# Minibinder mutations against a bacterial tyrosine phosphatase domain protein

The target is a bacterial tyrosine specific protein phosphatases domain-containing protein.

Target sequence: MHLPMELIPIDDHERLFIGTAITDWGPIEATGIRLVIDLEDGLDGGVPTAPDRILYVYFPMRDAELPNPASLRHTAAFAAAMYRSDHKVLVHCEMGYNRSALMGGLILHELGWAGADAVTRLVERRPGALFNEVFRAYLLGLPRAIGTEGLPEPR

Starting minibinder: QEEEDDDEEIIKVKINPDGEPPPIINANLKQLDDVMKKLLIELLKSFAKESKVTVEKRKKDKEITLTLKDGDLDEEEIEEELKKFIFDLDQ

Structure prediction before any mutation:
Amino acid sequence: MHLPMELIPIDDHERLFIGTAITDWGPIEATGIRLVIDLEDGLDGGVPTAPDRILYVYFPMRDAELPNPASLRHTAAFAAAMYRSDHKVLVHCEMGYNRSALMGGLILHELGWAGADAVTRLVERRPGALFNEVFRAYLLGLPRAIGTEGLPEPR
Amino acid sequence: QEEEDDDEEIIKVKINPDGEPPPIINANLKQLDDVMKKLLIELLKSFAKESKVTVEKRKKDKEITLTLKDGDLDEEEIEEELKKFIFDLDQ
């Protein structure tokens, strides 16, 4: 039995969403989402939107230990760049509580949010989000990015 | 086999590091500006950082597949290959 698909805005402008497994692409297109990041283990068995209108990134991760932090941060930076170009972004996993919330929080952090503020917003918009303590602790440890070049990442 | 090259170019990037299923990225490069292309390259590099790789390119129809396999390129050489491929496809 499949529950209804959920798209949950987590920003202040309804342009960044976390969500559950995709079972119907219609609502995603109707919302105007242009980037979808799929974090499920294994590709969705559904019907992805044609690549010519939606950028689809498949980045499988387990709802367990934190994967490679650099890969997470680069994926979030890519999504944040799409967001800054006025595109709507969806990050989804199976149930929308842990993996998508982790990535959603990282995207908020790339957009200037302190990690603690991102966690507060995620739990507010999705009660029960981040019950994976490893993911929650990682976000809570991220201070707000500062300055226009606030990424001290390697060049 | 032969396909319409008049439409938008589609890139699918498959990253196949040792022993793991590859991530797949389906992207229409016309949607990406240079900043986003550079961020995409950094994303692809991050998947390659933990092993020596080579970049394998395969074009079929309007789909281009990059596969990162065991190889002997260092990180700088991988970045240069990815830059050529990602930016050259924007022409």

All structures here are models, and the changes in binding are estimated from them, with no experimental test.

## Step 1: I25A

With I25A, predicted affinity is lower. The binder's Ile25 sits in its second strand and rests against target Val57. Alanine keeps only a methyl group, which probably leaves that hydrophobic contact underfilled, and the complex can no longer be modelled with confidence. The starting sequence remains the working design.

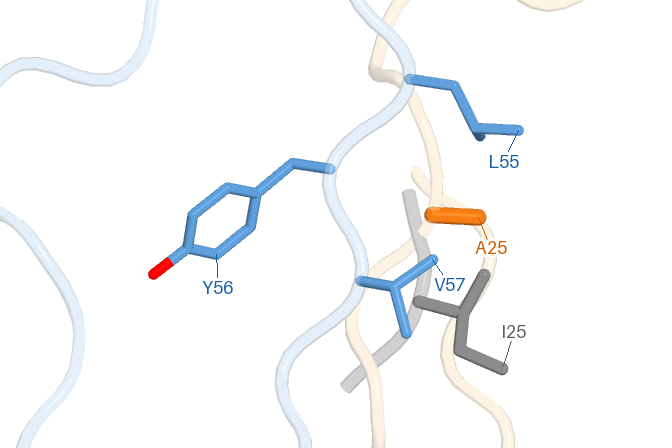
I25A beside target Leu55, Tyr56 and Val57, with the old side chain gray, the new one orange and target residues blue. Each close-up shows one of several predicted models, with close polar atoms joined by dashes; the discussion ignores those that don't recur across predictions.

## Step 2: L43K

L43K is predicted to bind worse. Leu43, on the binder's first helix, lies against target His74 and Thr75. The lysine variant has no dependable placement on the target, plausibly because a charged group is costly to bury where leucine fits. Leucine stays.

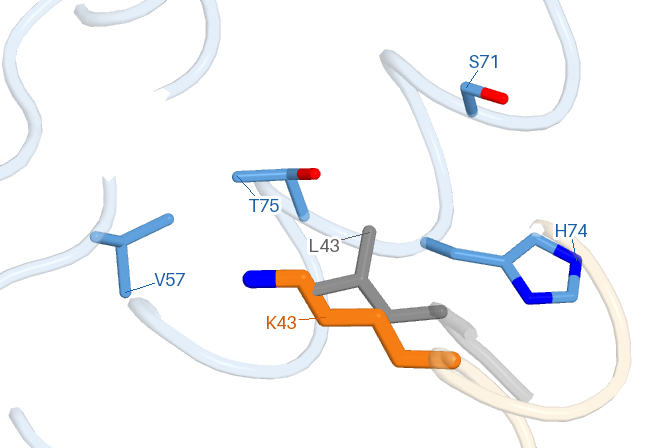
L43K with target Val57, Ser71, His74 and Thr75.

## Step 3: L43E

L43E comes out behind in the prediction. Glutamate brings a negative charge to the same site against target His74 and Thr75, and the binding mode is again uncertain. Since both charges fare poorly, the likely problem is the loss of a nonpolar surface, whatever the sign of its replacement.

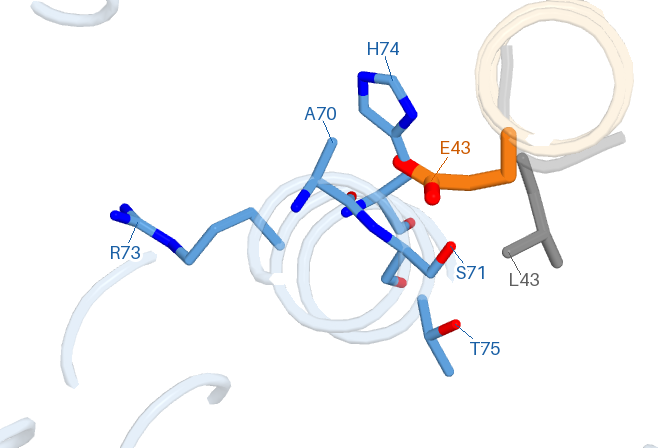
L43E laid onto the earlier design's pose, with target Ala70, Ser71, Arg73, His74 and Thr75.

## Step 4: I25W/L39S

The modelled interaction gets weaker with I25W/L39S. Tryptophan may be too bulky for the strand position facing target Val57, while serine removes the hydrocarbon that the binder's helical Leu39 sets against target Ala77 and Phe78. No reliable complex emerges, and either mutation could be responsible. Neither is kept.

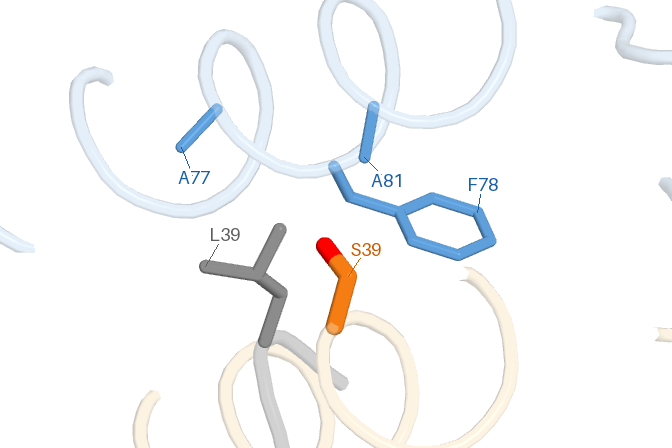
L39S with target Ala77, Phe78 and Ala81.

## Step 5: Q31P/L43H

Q31P/L43H is predicted to bind more weakly. The binder's loop residue Gln31 only grazes target Arg34, Asp52 and Arg53, but proline would restrict the loop's backbone. Histidine puts a polar ring where Leu43 meets target His74 and Thr75. The pose becomes doubtful, and the two effects cannot be separated.

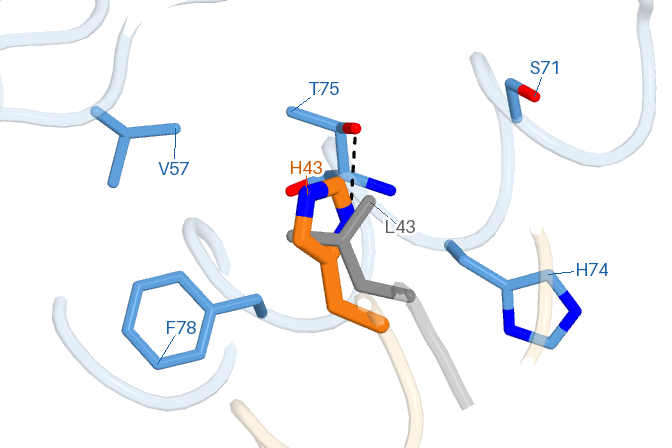
L43H with target Val57, Ser71, His74, Thr75 and Phe78.

## Step 6: D33H/F47S

Predicted affinity is lower for D33H/F47S, and the model cannot settle on a complex. The binder's Asp33, in a loop, just brushes target Ser85, whereas its helical Phe47 presses against target Phe59 and Ser71. Losing that aromatic ring is a plausible cause, although the histidine may also contribute.

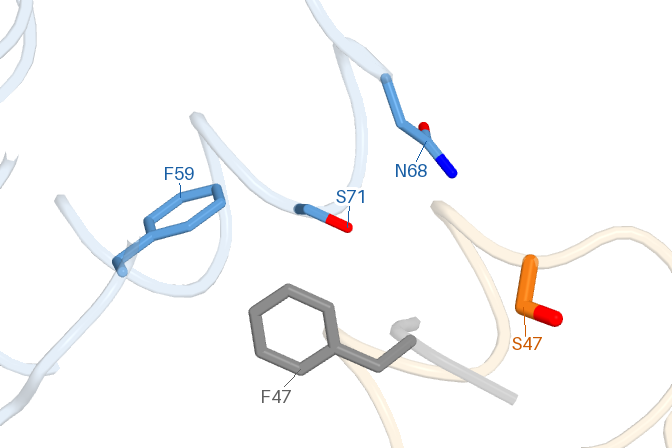
F47S laid onto the earlier design's pose, with target Phe59, Asn68 and Ser71.

## Step 7: E8D

E8D leaves predicted binding about the same. Neither acid at this binder loop position holds a steady contact with the target. Elsewhere, binder Leu39 loses touch with target Ala77, and binder Ser46 loses its hydrogen bond to target Ser71, at no evident cost. The working design keeps glutamate.

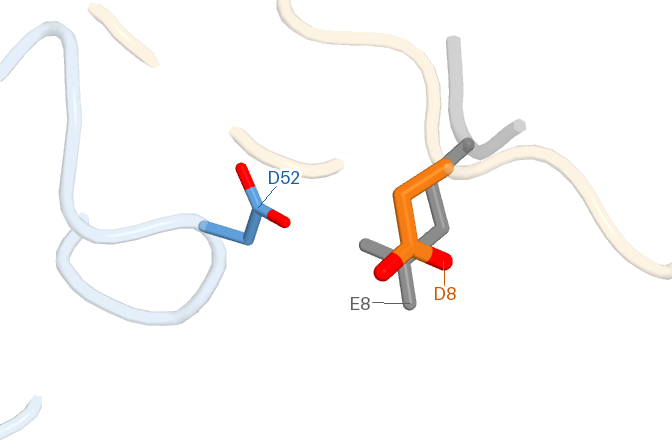
E8D with target Asp52.

## Step 8: S46P

S46P is predicted to bind worse. The binder's Ser46 donates or accepts a hydrogen bond with target Ser71 and lies against target His74, while the proline variant cannot be placed reliably. That bond disappears harmlessly in step 7, so the likelier cause is distortion of the first helix: proline lacks the backbone NH a helix needs.

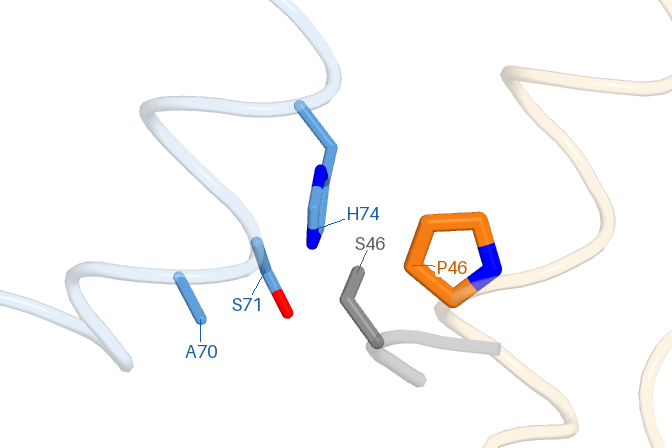
S46P with target Ala70, Ser71 and His74.

## Step 9: L43N

With L43N, the modelled interaction gets weaker and the pose is uncertain. Asparagine is near leucine in size but presents a polar amide to target His74 and Thr75. Removing charge from the question does not help, which suggests that this binder position needs substantial hydrophobic surface.

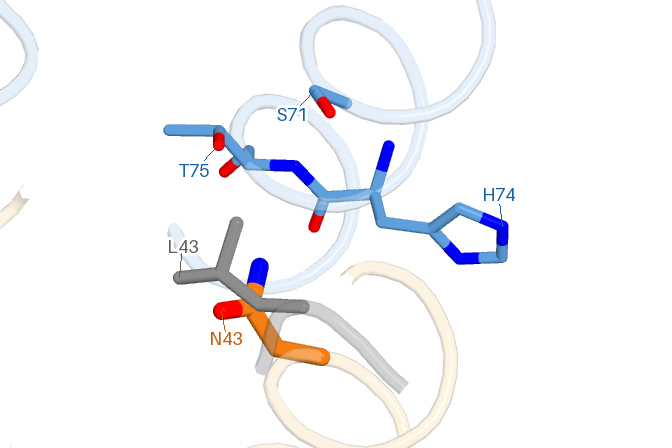
L43N with target Ser71, His74 and Thr75.

## Step 10: E42Y

E42Y comes out behind in the prediction. Glu42, on the binder's first helix, leans on target His74. Tyrosine could in principle stack with a histidine, yet no convincing complex forms. The rigid ring may fit poorly, or the helix may benefit from the acid; the contacts do not decide.

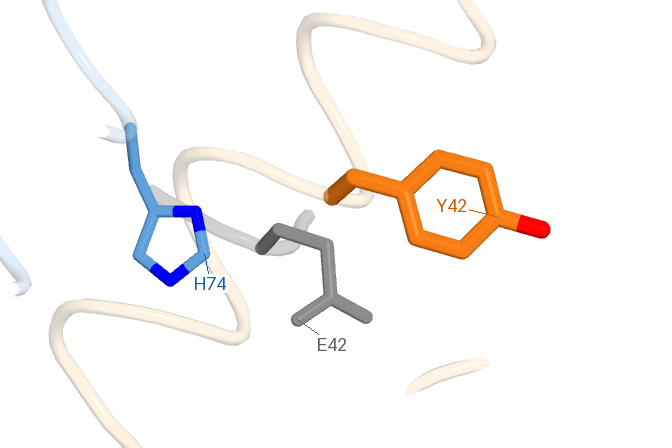
E42Y with target His74.

## Step 11: D33L

D33L is predicted to bind more weakly, with no trustworthy pose. The binder's Asp33 has only a glancing contact with target Ser85, which does not explain the drop. A greasy side chain may simply be unsuited to this loop.

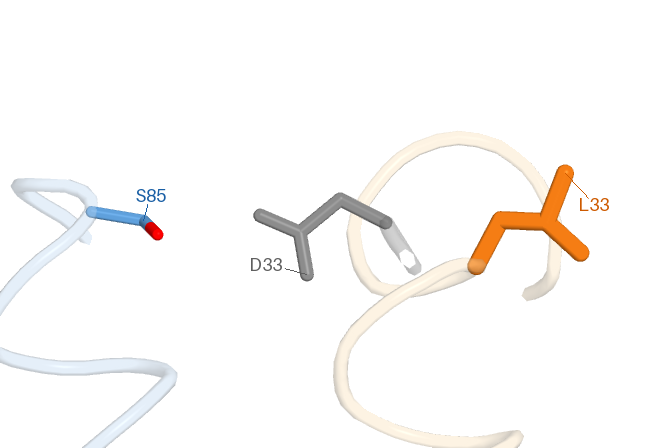
D33L laid onto the earlier design's pose, with target Ser85.

## Step 12: D33T

Predicted affinity is essentially unchanged by D33T. Threonine gives up the faint touch on target Ser85 and makes no lasting contact of its own. Set beside the leucine result, this suggests that binder position 33 prefers a small polar residue but does not require a charge. Aspartate stays.

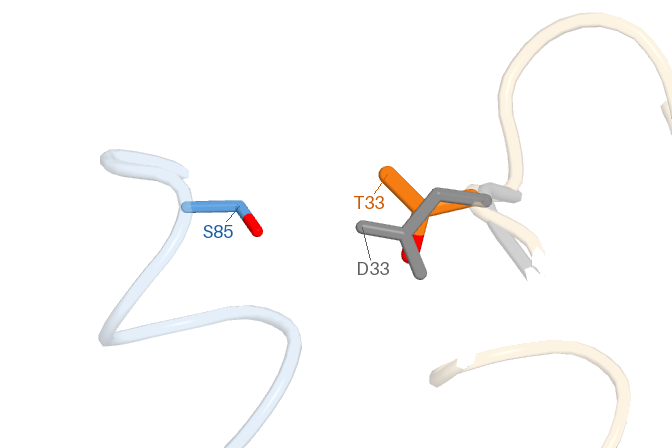
D33T with target Ser85.

## Step 13: K12R/I24Y

K12R/I24Y is predicted to bind much more tightly. Position 12, in the binder's first strand, has no steady target contact as lysine or arginine. In the second strand, Ile24 contributes a backbone hydrogen bond to target Tyr58. Tyr24 preserves it and adds side-chain packing against target Val47 and Tyr58, so a broad ring appears to reach nonpolar surface that isoleucine leaves unused.

The binder also shifts on the target. Its Pro23 now meets target Phe59, and its Gln31 settles against target Asp52 and hydrogen-bonds through its backbone to target Arg34. Meanwhile binder Met36, Leu39 and Leu40 lose contact with target Ala81, Ala77 and Phe78, respectively. Tyrosine offers the more direct explanation for the gain, but neither mutation is tested alone. Both enter the working design.

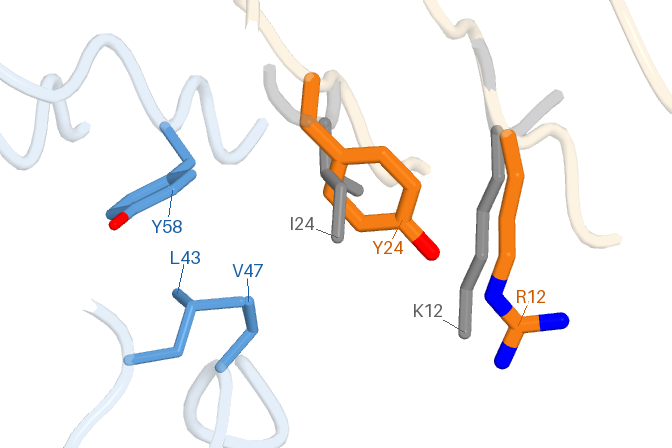
I24Y, from the K12R/I24Y pair, with target Leu43, Val47 and Tyr58.

## Step 14: P23I

With P23I added, predicted affinity is far higher. Both proline and isoleucine at this position in the binder's second strand touch target Phe59. The new contacts appear nearby, where binder Glu20 comes to rest on target Pro67 and Asn68 and hydrogen-bonds to the Asn68 backbone. Isoleucine favors an extended strand and keeps a hydrophobic partner for the phenylalanine, so replacing proline may let the preceding loop lie closer to the target. P23I is carried forward.

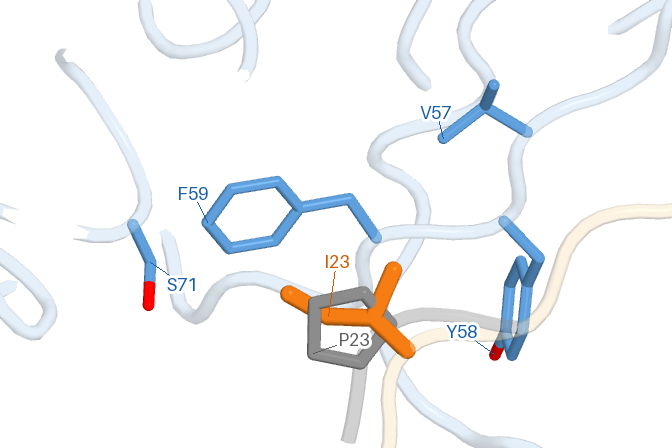
P23I with target Val57, Tyr58, Phe59 and Ser71.

## Step 15: L43Y

L43Y comes out about level in the prediction. In the current working design, binder Leu43 contacts target His74 and Phe78. Tyrosine retains both and adds packing and a hydrogen bond with target Thr75, while the hydrogen bond from binder Asn28 to target Asp52 is lost.

The large ring probably supplies the nonpolar surface that the earlier replacements lack, although those are tested on the starting design, which may be less forgiving. Leucine is retained.

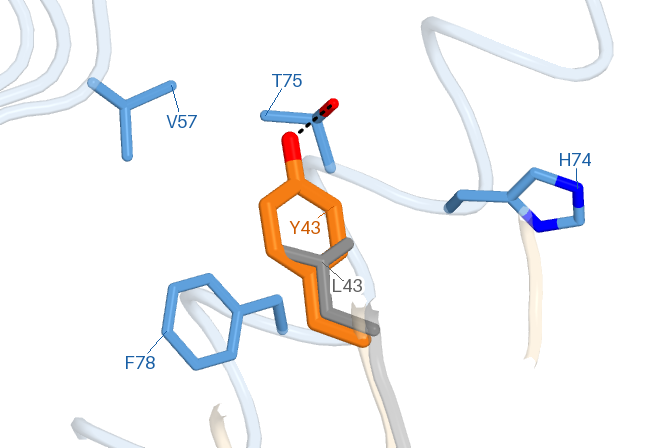
L43Y with target Val57, His74, Thr75 and Phe78.

## Step 16: S46A

The modelled interaction holds roughly steady with S46A. Binder Ser46 now only rests against target His74, and alanine does the same. The hydroxyl seems dispensable, consistent with the proline result arising from the backbone, since alanine suits a helix well. The working design keeps serine.

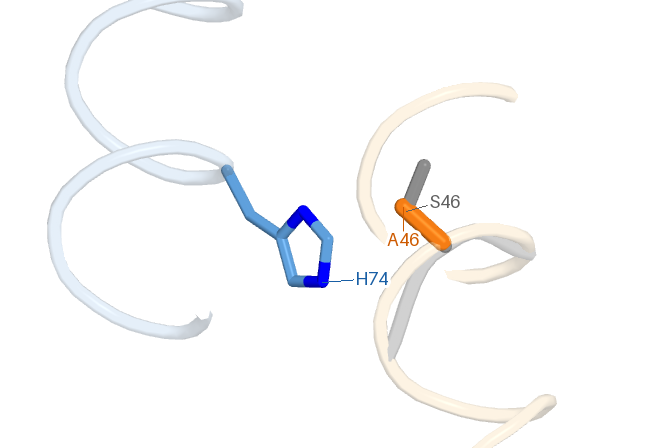
S46A with target His74.

## The final design and what the target wants

The best design overall carries K12R/P23I/I24Y. It is predicted to bind far better than the start, and its interface is modelled with confidence.

Final minibinder: QEEEDDDEEIIRVKINPDGEPPIYINANLKQLDDVMKKLLIELLKSFAKESKVTVEKRKKDKEITLTLKDGDLDEEEIEEELKKFIFDLDQ

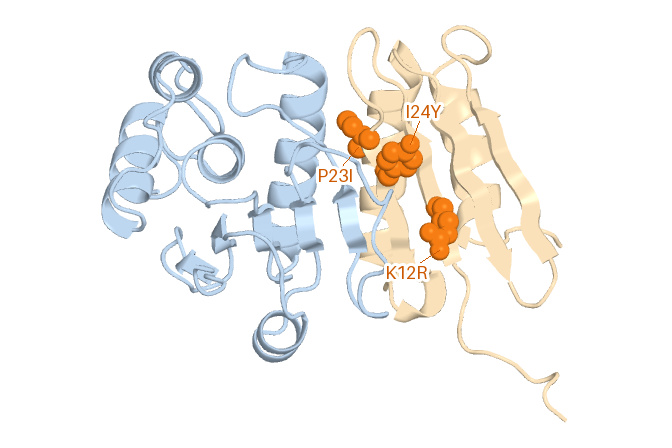
The whole final complex, with the target pale blue, the binder pale orange and the side chains that differ from the start as orange spheres.

The predictions favor a binder strand paired with the target's strand, through backbone hydrogen bonds from binder Tyr24 to target Tyr58 and from binder Asn26 to target Tyr56. Its side chains should be hydrophobic where they meet the target: isoleucine in preference to proline at 23 against Phe59, an aromatic ring at 24 over Val47 and Tyr58, and isoleucine at 25 against Val57. The case for the ring rests on a paired mutation.

They also favor a nonpolar helix face, with binder Met36, Leu39, Leu43 and Phe47 covering the target helix from Ser71 to Met82. Position 43 accepts leucine or tyrosine, and position 46 serine or alanine. Around this core, binder Glu20, Asn28, Gln31, Asp33 and Glu50 hydrogen-bond to target Asn68, Asp52, Arg53, His87 and His74, respectively, though the value of each bond is not isolated.

The modelled results argue against charged or small polar residues at binder position 43, alanine at 25, proline at 46, tyrosine at 42 and leucine at 33. Serine at 39 or 47, tryptophan at 25, proline at 31 and histidine at 33 or 43 are also suspect, but appear only in pairs. Extra contacts alone do not ensure higher predicted affinity, and the large gains come with changes in and around the pairing strand.